The target is a DUF6817 domain-containing protein from Pseudomonadota, possibly just one domain of it. Its binding site is mostly helical, with tyrosines, a cysteine and an isoleucine set among many charged side chains.

Target sequence: MNAAHAALLQKLDAHVTSHSRRALLDHLQGTHDLLVEWGNEPDICVAGLFHSIYGTYAFDKRSADMSMRDEIRDVIGAEAERLVDLFCVTDRRCFYEHLGESRFSLRDIVHDRDLDLDRNTLAALIEIEVANILDQIPHRSQKKAQRAAECYADAFTRSRDYISPAAAGAAERCFNAVLTEWGRFNGDRSI

Starting design, a 63-residue minibinder: MKYAAAFMGKVLDGDPSYIDYAYDFFEEKGEKEALKELKKAKTNEEFEDIAYELFKKYDEENA

Computed backbone of the complex, before any changes:
Amino acid sequence: MNAAHAALLQKLDAHVTSHSRRALLDHLQGTHDLLVEWGNEPDICVAGLFHSIYGTYAFDKRSADMSMRDEIRDVIGAEAERLVDLFCVTDRRCFYEHLGESRFSLRDIVHDRDLDLDRNTLAALIEIEVANILDQIPHRSQKKAQRAAECYADAFTRSRDYISPAAAGAAERCFNAVLTEWGRFNGDRSI
Amino acid sequence: MKYAAAFMGKVLDGDPSYIDYAYDFFEEKGEKEALKELKKAKTNEEFEDIAYELFKKYDEENA
Repeated sequence: MNAAHAALLQKLDAHVTSHSRRALLDHLQGTHDLLVEWGNEPDICVAGLFHSIYGTYAFDKRSADMSMRDEIRDVIGAEAERLVDLFCVTDRRCFYEHLGESRFSLRDIVHDRDLDLDRNTLAALIEIEVANILDQIPHRSQKKAQRAAECYADAFTRSRDYISPAAAGAAERCFNAVLTEWGRFNGDRSI
Repeated sequence: MKYAAAFMGKVLDGDPSYIDYAYDFFEEKGEKEALKELKKAKTNEEFEDIAYELFKKYDEENA
């Protein structure tokens, strides 16, 4: 993480610590590190590092400081900030509903509107979401890890033509481990 | 698991609106028994458990 990114995240960190079972910075760093490991372009990796900064406390307040958004663009770049904005405002159900289309509508749930996005933007958002979910699995209870596998394993498999092969492989390994561990705990699940 | 996944995404992100999201969803769908079940929760963890199962049931019935 470069010094400018670290300084910006430190400036923002005080807004989130009361809501996290894990330090938000650790999750943001972990998401970024997965995206780097998977060979993503710098803008996607940086978008992963900042992916939740416009959550309910920073962006949705409407007194949204346009100088804050401009400051963030100056530090991380316009393309990374564009991906962060889209990731924060969209309905995650929409990521998977239109796979295979050349363009699709993504629901902006903050401004109650449809956004027409191209395939490359959809692919980047799904890659970031895979990293977001996978970083959290080791830090959640076995119950929450199982629920995440139940919810996301099929969707991530269906997304494999959009996401990097490394991301697809990491998701498969993660969820297979979760489901195998859960399935072995109960001897009463006899045939 | 369309709707259970959307709910789980909010929970994992730590989005504080996940409670309102669940109530709004089942109110919009007219699921009166689901709303009664949600109101039984005394903690956020109980709410998450109840809501997740309600979303799973809804997904299965509307698959």

The binder's helix 1 lies against target Arg93, Cys151 and Tyr152, while its helix 4 forms salt bridges with target Lys143, Lys144, Arg147 and Glu150. All structures and binding changes here come from a model's prediction of each variant's interface, not from measurement. Each trial makes substitutions in the working design, the best binder up to that point.

The first trial is Lys10Leu in helix 1, where the lysine has no steady target partner. Predicted binding is stronger, and Leu10 is kept. The leucine only grazes target Ala58 and Arg92, so the gain may come from removing a positive charge near target arginines, or from small adjustments along the helix.

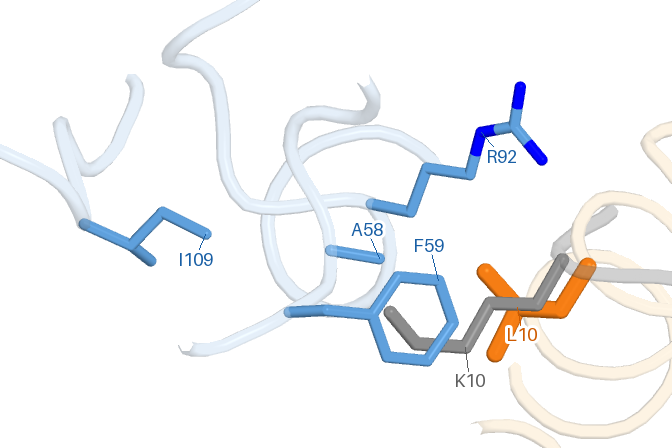
Lys10Leu, with the old side chain in gray, the new one in orange, and target Ala58, Phe59, Arg92 and Ile109 in blue. Dashes in these pictures mark polar contacts in a single prediction; the discussion ignores those that don't recur across predictions.

Ala5Glu replaces a helix 1 alanine nestled against target Tyr96, Cys151 and Tyr152. Predicted affinity is much lower, so alanine stays. Glutamate keeps those contacts, reaches target Ala155 and pairs with target Arg158, but burying a charge in this largely nonpolar patch probably costs more than the salt bridge returns.

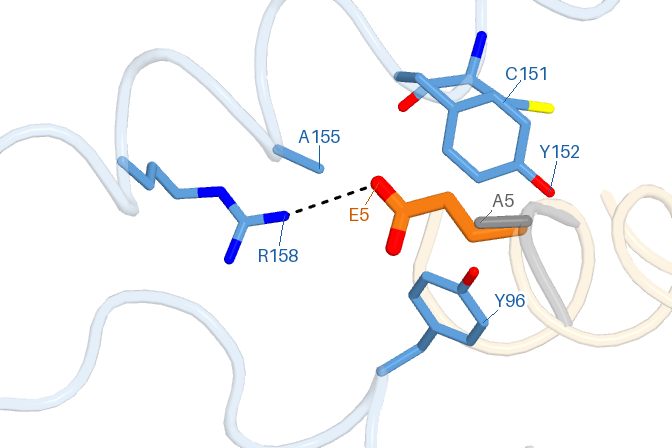
Ala5Glu with target Tyr96, Cys151, Tyr152, Ala155 and Arg158.

Asp13Glu lengthens a helix 1 side chain that forms a salt bridge with target Arg92. Predicted binding is essentially unchanged, and aspartate remains. Glutamate instead touches target Thr56 and makes hydrogen bonds with target Asn132 and, through backbone, His19, apparently an even trade.

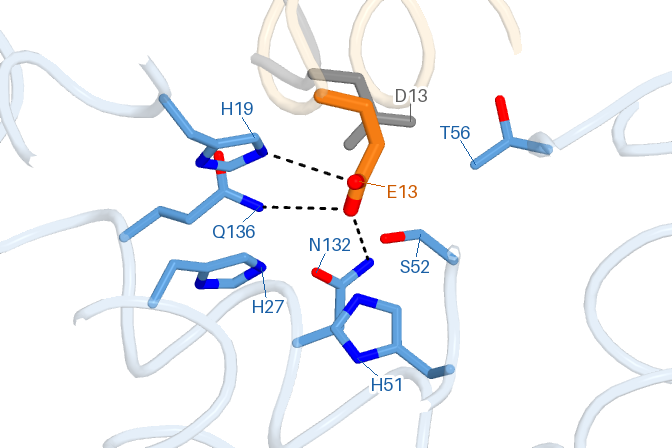
Asp13Glu near target His19, Thr56 and Asn132.

Lys2Glu reverses a charge at the start of helix 1, where lysine rests on target Tyr96 and Glu97. The modelled interaction gets weaker, and the substitution is dropped. The new carboxylate sits close to target Glu97, making repulsion the likely cause.

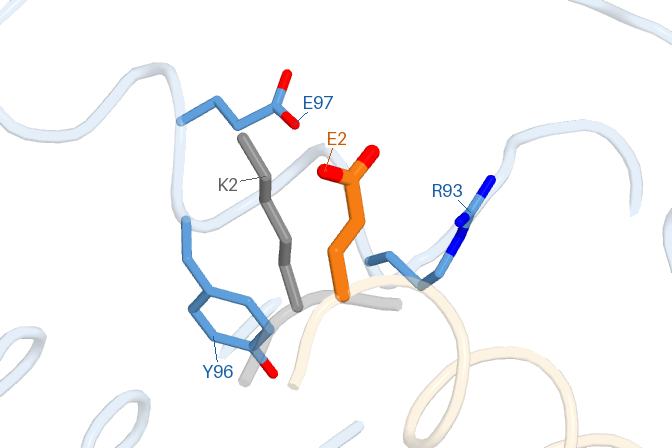
Lys2Glu with target Arg93, Tyr96 and Glu97.

The next trial combines Asp49Gln and Tyr52Asp in helix 4. Asp49 pairs with target Lys143 and Arg147, while Tyr52 lies along that arginine and hydrogen-bonds to its backbone and to target Glu150. By the model, this variant is far less likely to bind, and neither substitution is kept. Both new side chains make only glancing contact. Lost salt bridges and lost aromatic packing could each contribute.

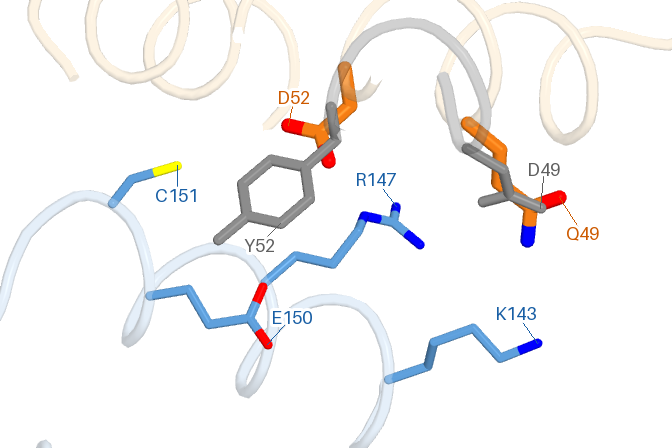
Asp49Gln and Tyr52Asp with target Lys143, Arg147, Glu150 and Cys151.

Ala5Leu and Asp13Asn come together, changing the alanine beside target Tyr96, Cys151 and Tyr152 and the aspartate paired with target Arg92. Predicted binding is improved, and both enter the working design. Leu5 packs against target Leu99, Cys151 and Tyr152, while Asn13 hydrogen-bonds to target Tyr96, Glu129 and Asn132. Fuller nonpolar packing may help, as may an amide that can donate a hydrogen bond to glutamate, but this trial cannot separate them.

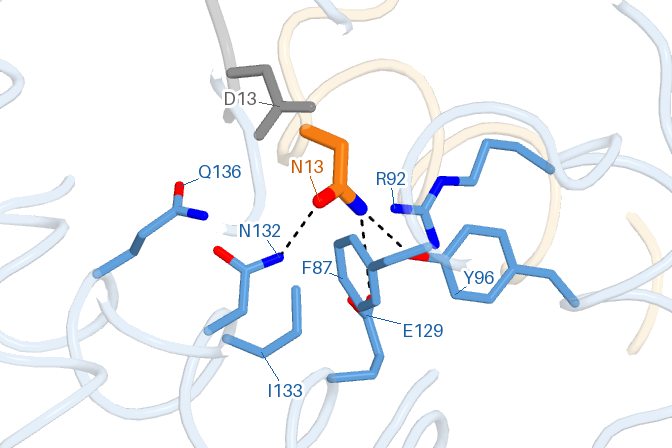
Asp13Asn among target Arg92, Tyr96, Glu129 and Asn132.

Tyr3Trp enlarges a helix 1 ring that leans on target Glu97. Predicted affinity is about the same, so tyrosine stays. Tryptophan meets the same glutamate, and its extra surface seems to find little use.

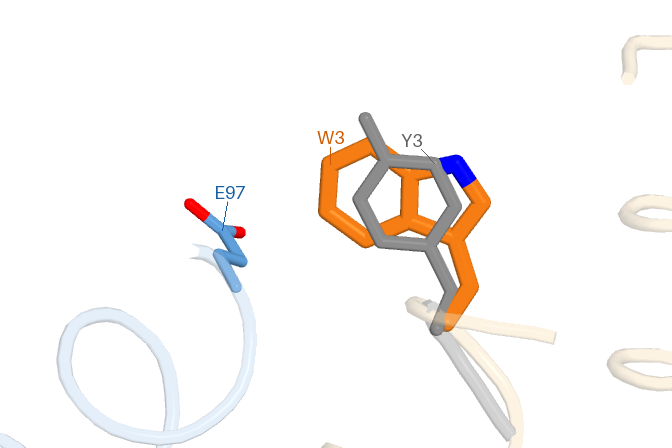
Tyr3Trp beside target Glu97.

Met1Tyr and Tyr3Leu alter the N-terminal methionine, which touches target Cys151, and the tyrosine on target Glu97. Predicted binding is much weaker, and the pair is discarded. Tyr1 merely brushes target Glu150, and Leu3 scarcely reaches target Arg93. Poorer packing at either position, or both, may be responsible.

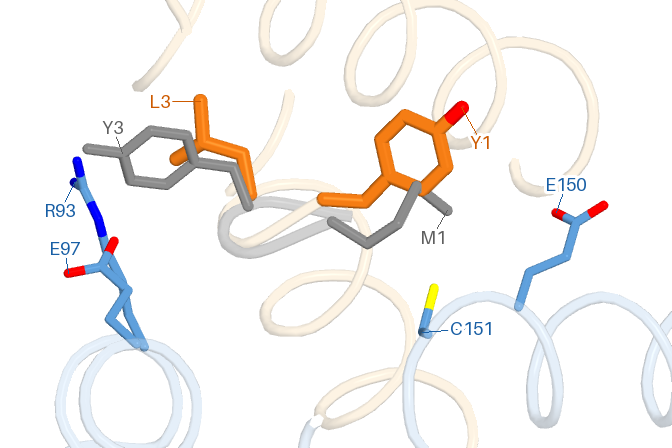
Met1Tyr and Tyr3Leu with target Arg93, Glu97, Glu150 and Cys151.

Ala6Ile adds bulk in helix 1, where alanine lightly touches target Arg93, Tyr96 and Glu97. The modelled interaction gets stronger, and Ile6 is carried forward. Isoleucine packs against all three, probably filling space that the methyl group leaves open. Nearby, binder Leu5 exchanges its contact with target Leu99 for one with target Tyr96.

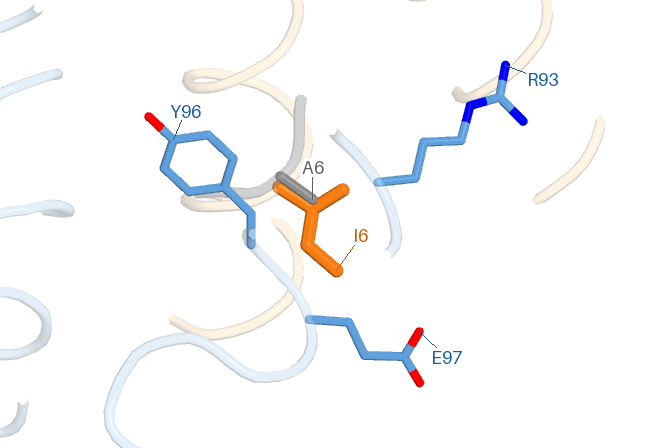
Ala6Ile with target Arg93, Tyr96 and Glu97.

Leu10Asn puts a polar side chain where leucine now lies against target Arg92 and Arg93. Predicted affinity is lower, and leucine is retained. Asparagine hydrogen-bonds to target Arg93, but the leucine's packing goes, and binder Ile6 loses touch with target Tyr96 and Glu97. Since leucine outperforms both lysine and asparagine, the position seems to favor nonpolar contact with the arginine stems.

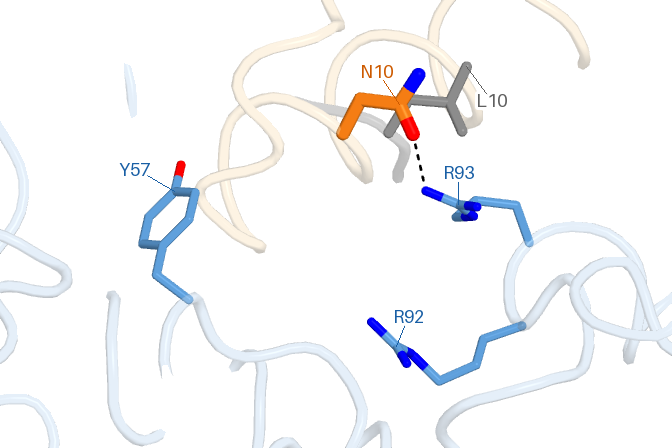
Leu10Asn near target Tyr57, Arg92 and Arg93.

Ala4Ser adds a hydroxyl to a helix 1 residue that just grazes target Cys151. Predicted binding holds steady, and alanine stays. Serine makes the same marginal contact, suggesting that this position contributes little.

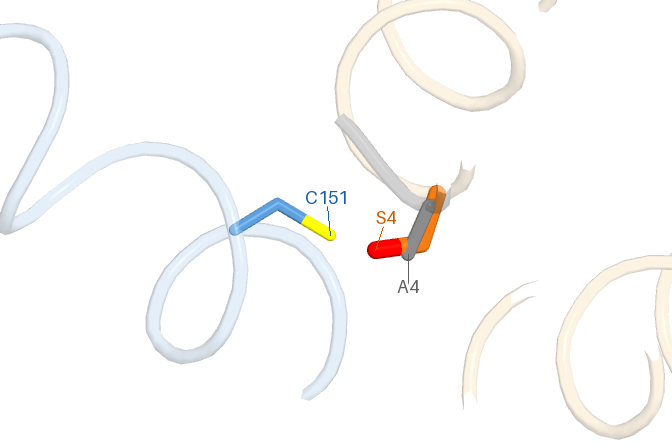
Ala4Ser beside target Cys151.

Asn13His replaces the amide that now touches target Arg92 and hydrogen-bonds to target Glu129 and Asn132. The model finds the variant about as likely to bind, so the working design keeps asparagine. Histidine preserves both hydrogen bonds, which may explain the tolerance. Its added packing against target Phe87 brings no evident gain.

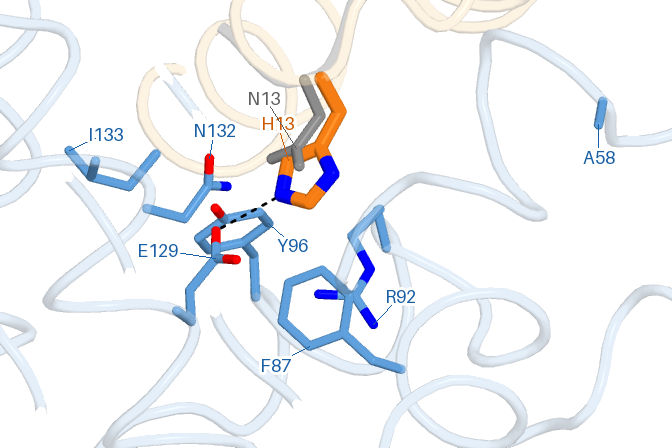
Asn13His among target Phe87, Arg92, Glu129 and Asn132.

Ile6Glu is paired with Asp49Gln, changing the isoleucine on target Arg93, Tyr96 and Glu97 and the aspartate bridging target Lys143 and Arg147. Predicted binding is greatly reduced, and both are rejected. The binder shifts position, with Glu6 touching target Arg93 but lying near the like charge of target Asp91, and Gln49 holding only a hydrogen bond to target Arg147. Repulsion, lost packing and lost salt bridges are all plausible causes.

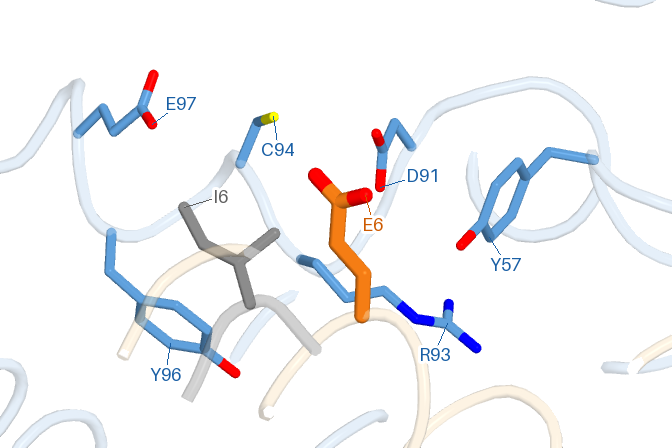
Ile6Glu with target Asp91, Arg93, Tyr96 and Glu97.

Leu5Tyr introduces a ring where leucine sits among target Tyr96, Cys151, Tyr152 and Ala155. The modelled interaction gets far weaker, so leucine stays. The binder moves, leaving tyrosine against target Arg93 and Cys151, and binder Ile6 and Leu10 lose some of their packing. The ring is probably too large for the pocket.

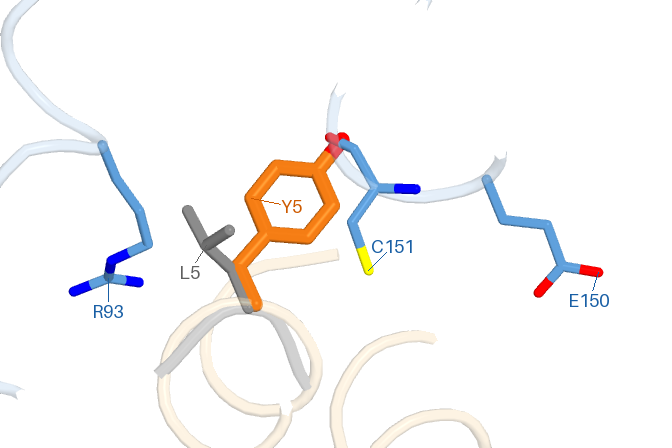
Leu5Tyr, with the old binder laid onto the new pose, near target Arg93, Glu150 and Cys151.

Leu5Ala returns that same pocket-bound leucine to the starting alanine. Predicted binding is weaker, and leucine again remains. Alanine still touches target Cys151 and Tyr152 and regains a backbone hydrogen bond to the latter, but falls short of target Tyr96 and Ala155. Because Asn13 stays in place, this shows that Leu5 contributes in its own right, likely by filling the pocket.

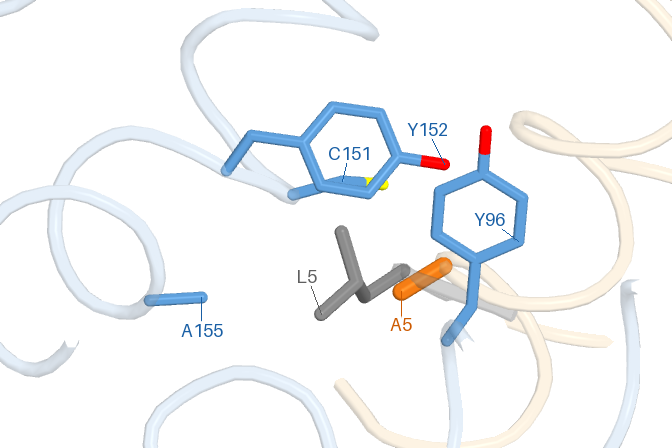
Leu5Ala with target Tyr96, Cys151, Tyr152 and Ala155.

Lys56Arg changes the helix 4 lysine that forms a salt bridge with target Glu150. There is no appreciable change in predicted affinity, and lysine is kept. Arginine hardly contacts the glutamate, suggesting that this bridge matters little.

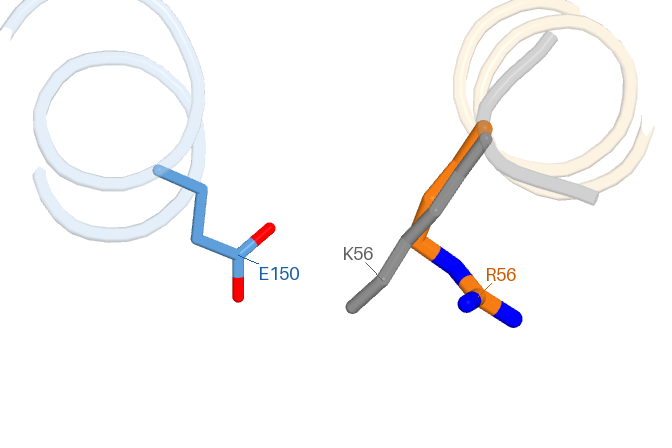
Lys56Arg beside target Glu150.

The best design overall carries Ala5Leu, Ala6Ile, Lys10Leu and Asp13Asn. Its predicted binding is far stronger than the starting design's, and its interface is modelled with confidence.

Final sequence: MKYALIFMGLVLNGDPSYIDYAYDFFEEKGEKEALKELKKAKTNEEFEDIAYELFKKYDEENA

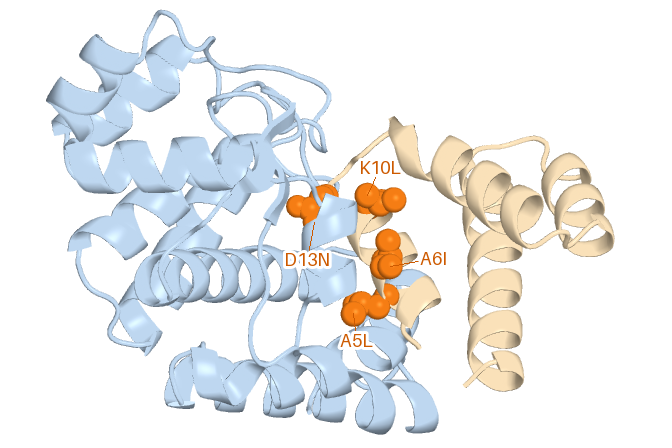
The final complex, with the target in pale blue, the binder in pale orange and the side chains that differ from the start as orange spheres.

Against this target, the predictions favor a helix with medium-sized aliphatic side chains at binder positions 5, 6 and 10. Leucine 5 fits among target Tyr96, Cys151, Tyr152 and Ala155, isoleucine 6 covers target Arg93, Tyr96 and Glu97, and leucine 10 lies on target Arg92 and Arg93. At binder position 13, asparagine and histidine serve about equally as hydrogen-bond partners for target Glu129 and Asn132, although an advantage over aspartate is never isolated.

On the evidence of paired substitutions only, the predictions also favor keeping binder Asp49 opposite target Lys143 and Arg147, binder Tyr52 along that arginine, and binder Met1 with an aromatic residue at position 3. Conservative changes at binder positions 3, 4 and 56 make little difference. What the model disfavors is a charge, a large ring or too small a side chain at position 5, a polar residue at position 10, and an acid near the target's own acids at position 2 and possibly position 6.